# Fitting a nanobody to a CheW-like domain

The target is a CheW-like domain-containing protein from unclassified Candidatus Rokubacteria: MTAAADPRALMVVALGDRRVAVNGAEVAEIARISMVTPVPCDDPAILGVAVHRGRIVPLVDLRRRLGDGATGLPPFLCLFTRSGGADIGVPIDSVLEFGPPGGSRVPEGVTFVDVSTLAAGDGAAAAH

The starting binder is a 112-residue nanobody: EVQLVESGGGLVQAGGSLRLSCVASGIDISTHWIAWYRQPPGNERDWVATIQYENEFYADSVKGRFTVSRDNAKNTLYLQMNSLEPEDTATYYCWDFETDIWGQGTLVTVSS

In silico complex, binder last:
């Protein structure tokens, strides 16, 4: 055993033609949502807000963040974060893999996304 | 103490069905990410299915044949396996993501 091993549990999701890996520990829930309330916002990646588990949660369009076009209208599957920053929702197409701690490194052809950076600097809700 | 105990494995002919159980103690599994994995002989563990709340997720290789479900009154996770194929032969494990606790596994053998 080496100190260099990264025991992160990775979750791999589909996003259009792209496969995206995230740190599973930063995923609070993946659930289908049926409605998004648009809000005025200068950031085109902010789709609006949704109500999830009694809270208003901003939705961040990862396709727009990655330059891969835009997410369509709900319903869609949405990944809700618990990253220590502002909690957000991220639309995704499907779940491809759910790995345990100490899993493989991010496979070739899979984009790793640090979900904590999706909320930072975009004016989304404060952490909590 | 959190424990997960799998049962229901056995020998079954191809095309048959089995239902696996994973009984949890020490936690309420109704809100946890709980998953089924399988380890074919001589291979790594592969993800099979996951449930959290009412949200179910499946590996492509088992979609349409396997169904994960939960009985909250018994604090038990189930895996209904239909249309079994020899490639489904593996030790099946229950895993709770939140506590990183694994069960001991239950062996499923599918004969041709």
């Amino acid at each position: 055993m080496t100190a260099a091993a990264d025991p992160r549990a990775l979750m791999v999701v589909a996003l259009g033609d792209r496969r995206v890996a995230v740190n599973g520990a930063e995923v609070a829930e993946i659930a289908r949502i049926s409605m998004v309330t648009p809000v005025p916002c200068d950031d085109p990646a902010i789709l609006g807000v949704a109500v999830h588990r009694g809270r208003i949660v901003p939705l961040v369009d990862l396709r727009r963040r990655l330059g891969d076009g835009a997410t369509g209208l709900p319903p869609f599957l949405c990944l809700f974060t618990r990253s220590g920053g502002a909690d957000i929702g991220v639309p995704i197409d499907s779940v491809l893999e759910f790995g345990p701690p100490g899993g493989s490194r991010v496979p070739e052809g899979v984009t790793f996304v640090d979900v904590s950076t999706l909320a930072a600097g975009d004016g989304a809700a404060a952490a909590h | 103490e959190v424990q997960l105990v799998e049962s229901g494995g056995g020998l079954v002919q191809a095309g048959g069905s089995l239902r696996l159980s994973c009984v949890a103690s020490g936690i309420d599994i109704s809100t946890h990410w709980i998953a089924w994995y399988r380890q074919p002989p001589g291979n790594e563990r592969d993800w099979v299915a996951t449930i959290q709340y009412e949200n179910e997720f499946y590996a492509d290789s088992v979609k349409g044949r396997f169904t994960v479900s939960r009985d909250n009154a018994k604090n038990t996770l189930y895996l209904q396996m239909n249309s079994l194929e020899p490639e489904d032969t593996a030790t099946y494990y229950c895993w709770d993501f939140e506590t990183d606790i694994w069960g001991q596994g239950t062996l499923v053998t599918v004969s041709s």

The site centers on two target strands, V27–R32 and V95–G99, with nearby loops and the side chains of R53, L77 and R82. The nanobody meets it with CDR1, CDR2, CDR3 and several framework residues. Numbering runs sequentially along each chain, without an antibody numbering scheme.

All structures and effects described here are computed, with the modelled interface judged in place of any measurement. Each variant mutates the baseline, the best binder up to that point.

## Y53L/E54T

Problem: What happens when neighboring CDR2 residues change through Y53L/E54T?

Solution: The pair is predicted to destabilize the complex greatly. Binder Y53 lies against target E29 and R53, while binder E54 only grazes the latter. Leucine lacks tyrosine's reach and hydroxyl, which may matter beside charged groups, but the variant has no reliable placement to inspect.

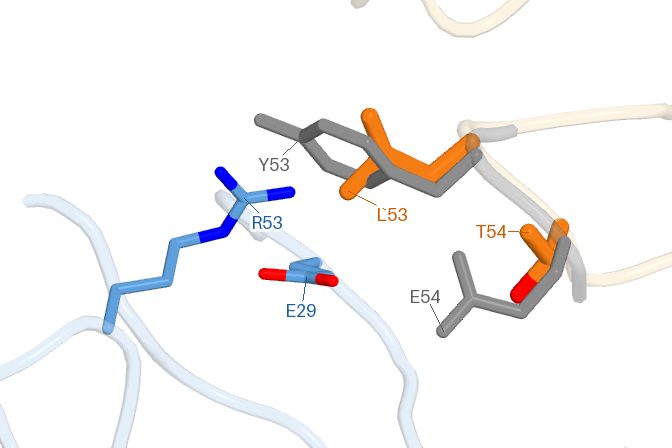
Y53L/E54T near target E29 and R53, with old side chains gray, new ones orange and target residues blue. Only one of the repeated predictions is pictured each time, with dashes for its possible hydrogen bonds; some don't hold up in repeat predictions, and the text doesn't count them.

## W33L/T50I

Problem: How does W33L/T50I, in CDR1 and CDR2, fare?

Solution: The prediction is a much less stable complex, with an uncertain binding mode. Binder W33 covers target E29, I30 and F98, and binder T50 also touches F98. Losing the broad ring or crowding position 50 could each spoil that fit.

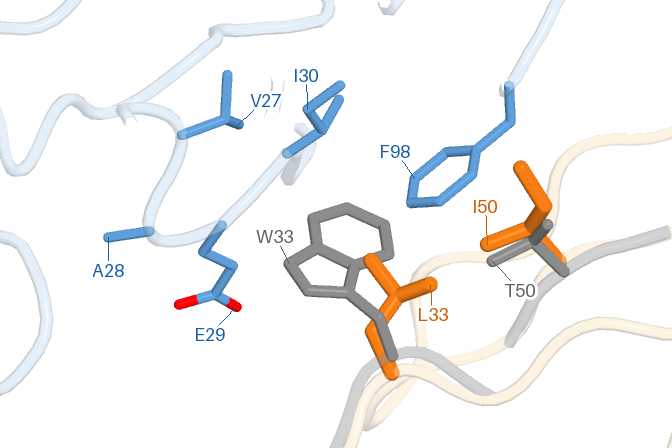
W33L/T50I laid onto the baseline's pose, with target V27–I30 and F98.

## T50L/F97W

Problem: What comes of larger side chains in CDR2 and CDR3, with T50L/F97W?

Solution: These mutations are predicted to destabilize the complex. Binder L50 still touches target F98, and W97 keeps target G24 and A25 while trading A9 for F98. Elsewhere, binder Y37 and W102 lose target P100, and Q52 stops resting against target E29. The added bulk may shift the binder.

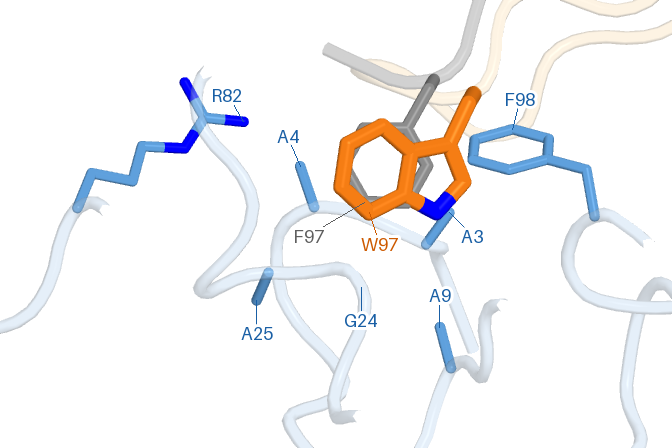
F97W with target A9, G24, A25 and F98.

## Y53P/Y58I

Problem: What does replacing two CDR2 tyrosines, Y53P/Y58I, do?

Solution: Strong destabilization is predicted, and the binder finds no dependable position. Proline removes the ring that meets target E29 and R53, and it restricts the backbone. Binder Y58 has no consistent target contact, so its replacement would probably act indirectly.

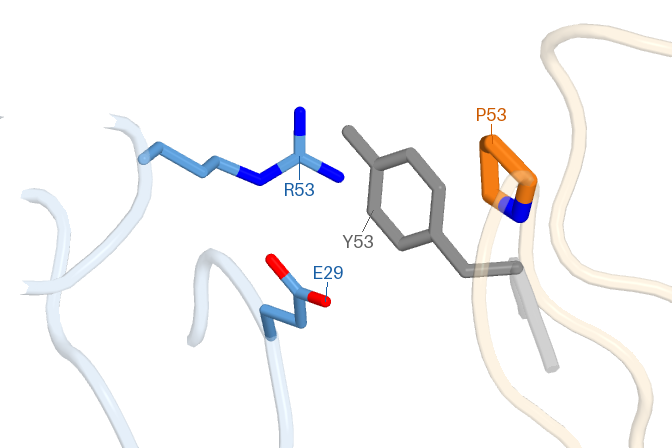
Y53P beside target E29 and R53.

## Q52K/Y53E

Problem: How does the complex respond to new CDR2 charges from Q52K/Y53E?

Solution: It is predicted to be far less stable, with no trustworthy arrangement. Binder Q52 hydrogen-bonds to the backbone of target A28, a geometry lysine may not reproduce. Glutamate at binder position 53 could also repel target E29.

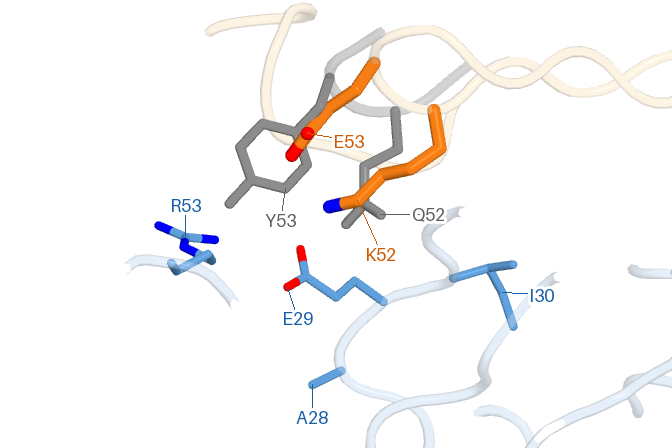
Q52K/Y53E with target A28, E29, I30 and R53.

## I34M/Y53N

Problem: What is the effect of I34M/Y53N, spanning CDR1 and CDR2?

Solution: This pair is predicted to destabilize the complex severely, leaving its geometry unresolved. Asparagine is polar but may be too short to replace tyrosine against target E29 and R53. Binder I34 makes no regular target contact, though changing it could disturb the nanobody's own packing.

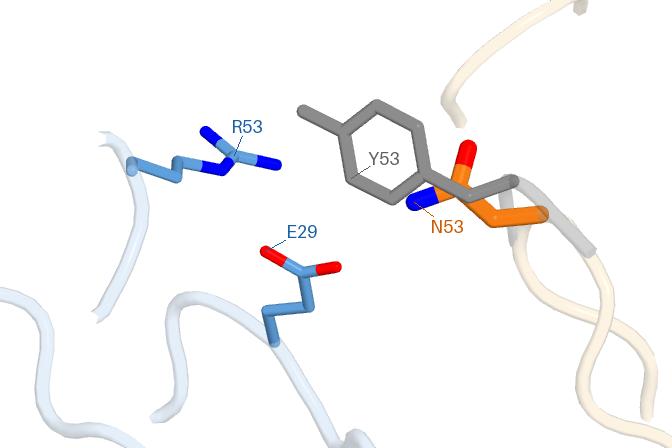
Y53N near target E29 and R53.

## Y53L/E98G

Problem: How does a CDR2 and CDR3 combination, Y53L/E98G, perform?

Solution: A large loss of stability is predicted, without a credible docking. Besides removing the tyrosine, the variant gives up the salt bridge between binder E98 and target R82. Y53L has now fared badly with two different partners, which casts suspicion on it without isolating it.

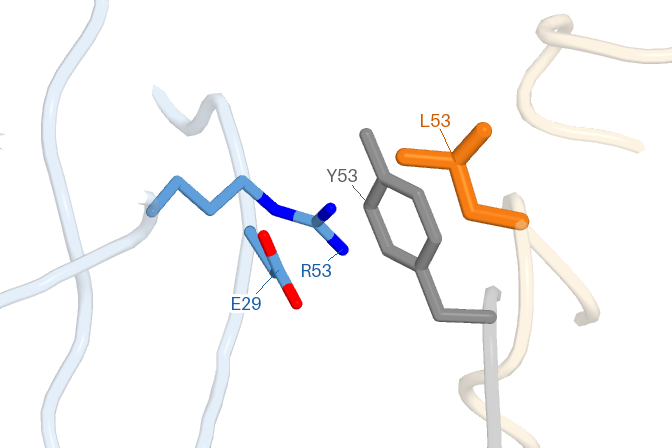
Y53L with target E29 and R53.

## F57M/F97Y

Problem: What follows from swapping phenylalanines in CDR2 and CDR3, F57M/F97Y?

Solution: The swaps are predicted to destabilize the complex sharply, and the binder's placement becomes unclear. Binder F57 sits on a hydrophobic patch of target I30, L77 and V95, which flexible methionine may cover less well. Binder F97 meets target A9, G24 and A25, where an added hydroxyl might not fit.

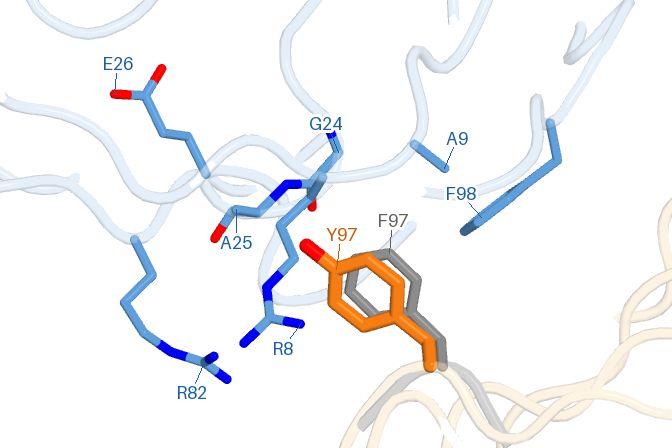
F97Y near target A9, G24, A25 and F98.

## Y53F/N55L

Problem: What happens when Y53F/N55L makes CDR2 more hydrophobic?

Solution: The complex is predicted to lose much of its stability. Binder F53 keeps tyrosine's contacts, and L55 touches target I30, A31 and L77. However, N55's hydrogen bonds to target E29 and the I30 backbone disappear. Binder Q52 picks up a bond to that backbone, apparently too little to offset the lost polar groups.

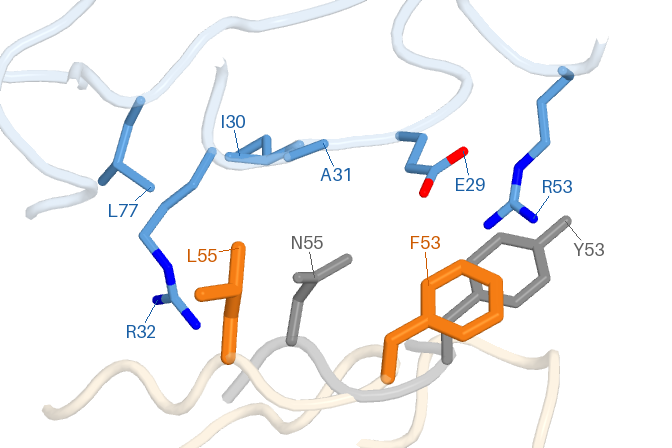
Y53F/N55L with target E29, I30, A31, R53 and L77.

## W33F/Y53R

Problem: How does W33F/Y53R, in CDR1 and CDR2, compare with the baseline?

Solution: It is predicted to stabilize the complex and becomes the new baseline. Binder F33 keeps target E29 and F98, leaves I30, and gains M11, V27 and A28, suggesting that the smaller ring settles more snugly. Binder R53 forms a salt bridge with target E29, although it also lies against the like-charged target R53. Either mutation could account for the gain.

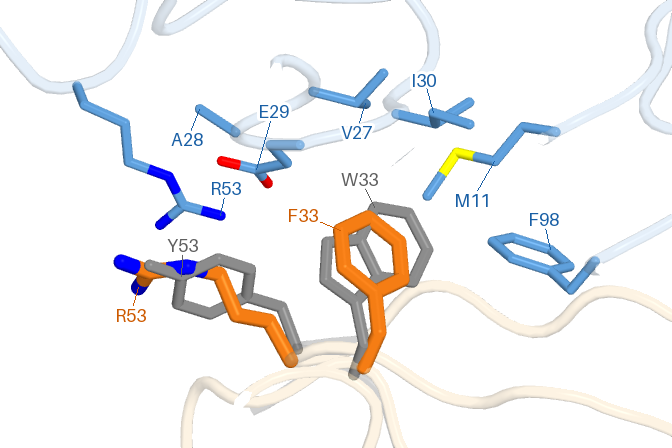
W33F/Y53R with target M11, V27–I30, R53 and F98.

## D28T/F33W

Problem: What does D28T/F33W, which returns tryptophan to CDR1, do?

Solution: Destabilization is predicted. Binder W33 regains target I30 but loses V27 and A28, and binder Q52 no longer leans on target E29. Neither residue at binder position 28 holds a target contact, so the larger ring is the likelier cause.

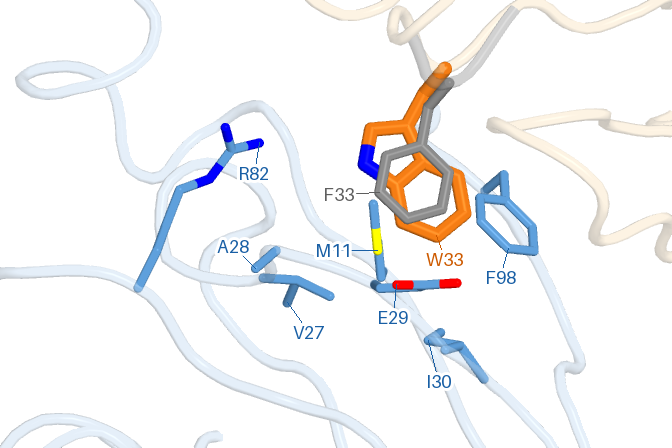
F33W with target M11, V27–I30 and F98.

## T31S/F97K

Problem: What results from T31S in CDR1 together with F97K in CDR3?

Solution: The pair is predicted to stabilize the complex, and both mutations join the baseline. Where F97 only touched target A9, G24 and A25, binder K97 hydrogen-bonds to the backbone of G24 and V27 and rests against G24 and F98. Its amine plausibly satisfies exposed carbonyls, outweighing the nearby positive charge of target R82.

Binder Q52 adds a bond to the target I30 backbone, F33 leaves target M11, and E54 loses both a salt bridge to target R53 and an unfavorable approach to E29. Binder position 31 stays out of contact, making K97 the probable contributor.

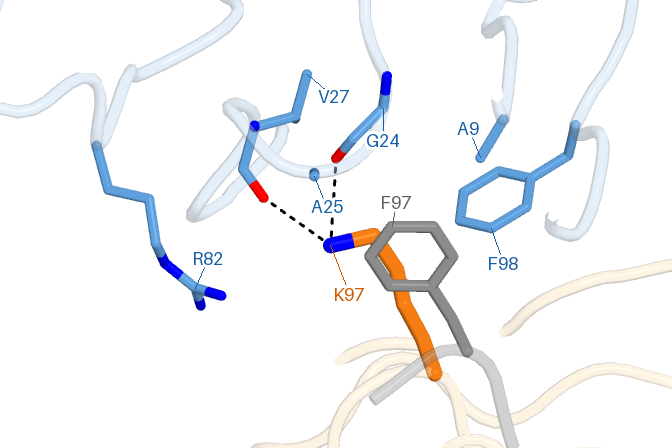
F97K with target G24, A25, V27, R82 and F98.

## R53A/Y58F

Problem: How does trimming CDR2 with R53A/Y58F play out?

Solution: It is predicted to destabilize the complex substantially. Alanine cannot reach target E29, so the salt bridge goes, and binder F58 loses tyrosine's faint touch on target V95. Binder F33 regains target M11, but Q52 loses its bond to target A28 and W95 leaves target P100, suggesting wider loosening.

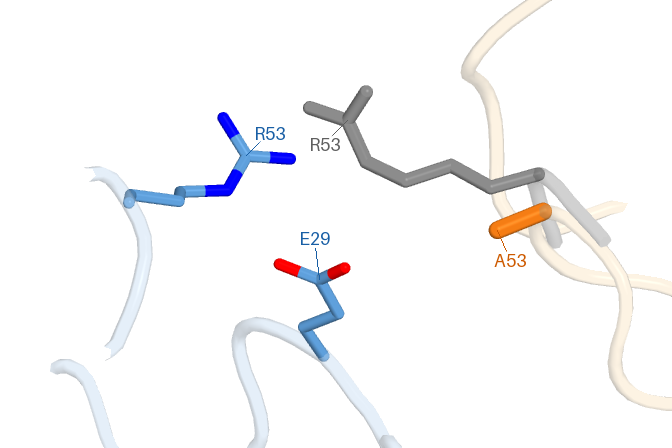
R53A near target E29 and R53.

## R53Y/E98N

Problem: What happens with R53Y/E98N, which restores the CDR2 tyrosine and alters CDR3?

Solution: Predicted stability is essentially unchanged, and the baseline stays. Binder Y53 lies against target E29 and R53, but the salt bridges to target E29 and R82 vanish, as does binder Q52's bond to target I30. The contacts don't fully explain the tie. Perhaps both bridges contribute little, each being offset by a nearby like charge.

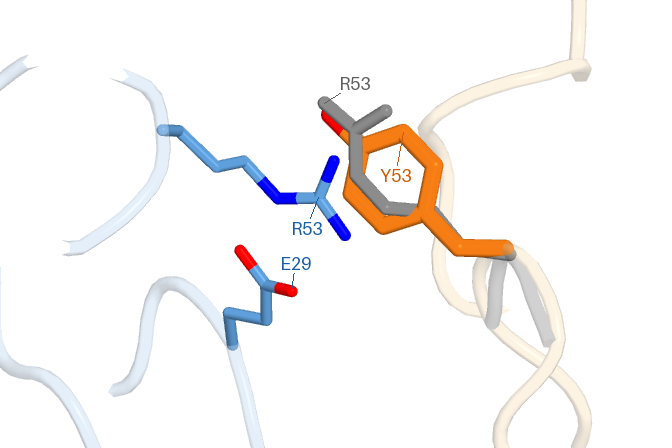
R53Y beside target E29 and R53.

## K97D/D100I

Problem: What does rearranging CDR3's charges through K97D/D100I do?

Solution: The prediction is a destabilized complex. Binder D97 gains a salt bridge with target R82 and a backbone hydrogen bond to R8, but cannot donate lysine's bonds to G24 and V27. Binder I100 meets target R8, whereas D100 only brushed P101.

Binder Y37 and W102 gain contacts with target G99 and P101, while W47, F57 and W95 lose target L96, L77 and P100, respectively. The new interactions apparently don't repay these losses.

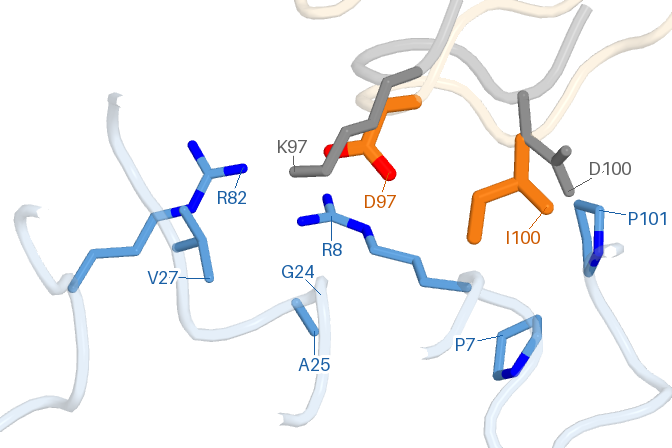
K97D/D100I with target R8, G24, V27, R82 and P101.

## R53G/E54I

Problem: How does the CDR2 pair R53G/E54I fare?

Solution: A steep drop in stability is predicted. Glycine gives up the salt bridge to target E29, and binder position 54 remains out of contact. Binder Q52 loses its bond to target A28 and F57 leaves target L77, perhaps because the loop becomes more flexible.

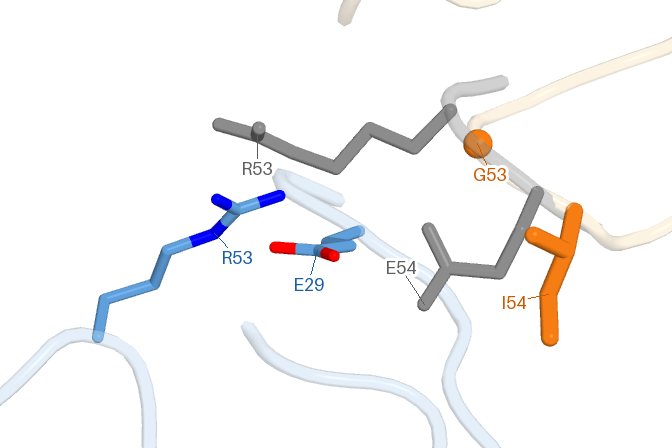
R53G/E54I near target E29 and R53.

## Q52Y/E98Q

Problem: What is the effect of Q52Y/E98Q, in CDR2 and CDR3?

Solution: The variant is predicted to destabilize the complex heavily and cannot be placed reliably. Binder Q52's amide bonds to the backbone of target A28 and I30, which a bulky tyrosine is unlikely to match. E98Q removes the charge that pairs with target R82, though the tie with R53Y/E98N makes position 52 the stronger suspect.

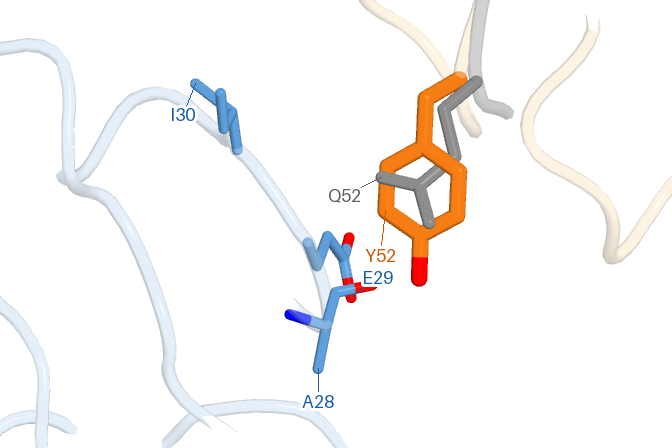
Q52Y laid onto the baseline's pose, with target A28, E29 and I30.

## F33L/Q52L

Problem: What comes of leucines in CDR1 and CDR2, with F33L/Q52L?

Solution: Major destabilization is predicted, with no convincing bound arrangement. Binder position 33 loses the ring that contacts target V27, E29, I30 and F98, and leucine at 52 has no side-chain group to bond with the target backbone. Either loss could be responsible.

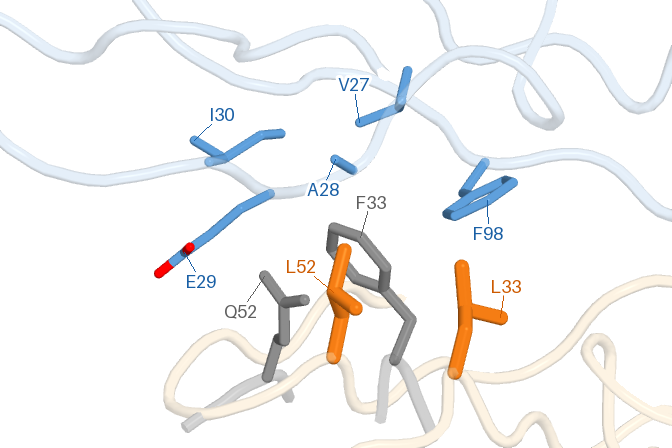
F33L/Q52L with target V27–I30 and F98.

## What this target wants

The best design carries T31S/W33F/Y53R/F97K and is predicted, with a confidently modelled interface, to form a more stable complex than the starting nanobody: EVQLVESGGGLVQAGGSLRLSCVASGIDISSHFIAWYRQPPGNERDWVATIQRENEFYADSVKGRFTVSRDNAKNTLYLQMNSLEPEDTATYYCWDKETDIWGQGTLVTVSS

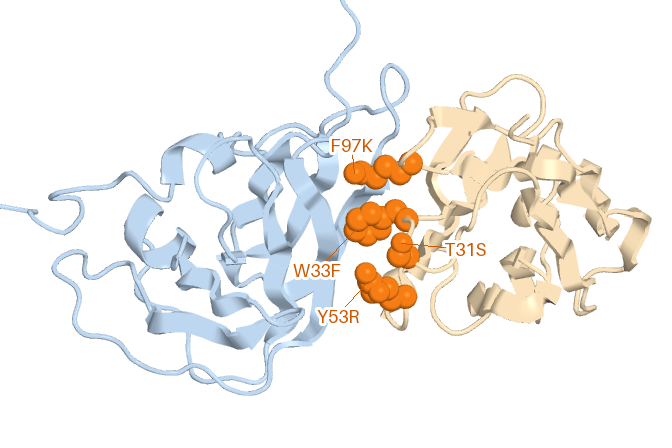
The whole final complex, with the target pale blue, the binder pale orange and side chains that differ from the start as orange spheres.

The predictions favor a binder that surrounds target F98 with packing residues and hydrogen-bonds to the backbone from G24 to I30. Every variant pairs two mutations, so preferences at single positions are inferences.

For packing, they favor an aromatic ring at binder position 33, preferably phenylalanine, along with a small T50 and F57 over target I30, L77 and V95. Binder Y37, W47, W95 and W102 cover target L96–P101, and E44 pairs with target R105, though none of these is tested by mutation.

For polar contacts, they favor binder Q52, N55 and K97, whose side chains can bond to the target backbone. Binder position 53 appears to suit a long side chain with a polar tip, arginine or tyrosine, beside target E29. The salt bridge from binder E98 to target R82 looks more dispensable.

The predictions argue against leucine at binder position 33, extra bulk at 50, short or purely hydrophobic side chains at 53, and acids at 53 or 97. They also disfavor trading the amides at 52 and 55 for hydrophobic contact.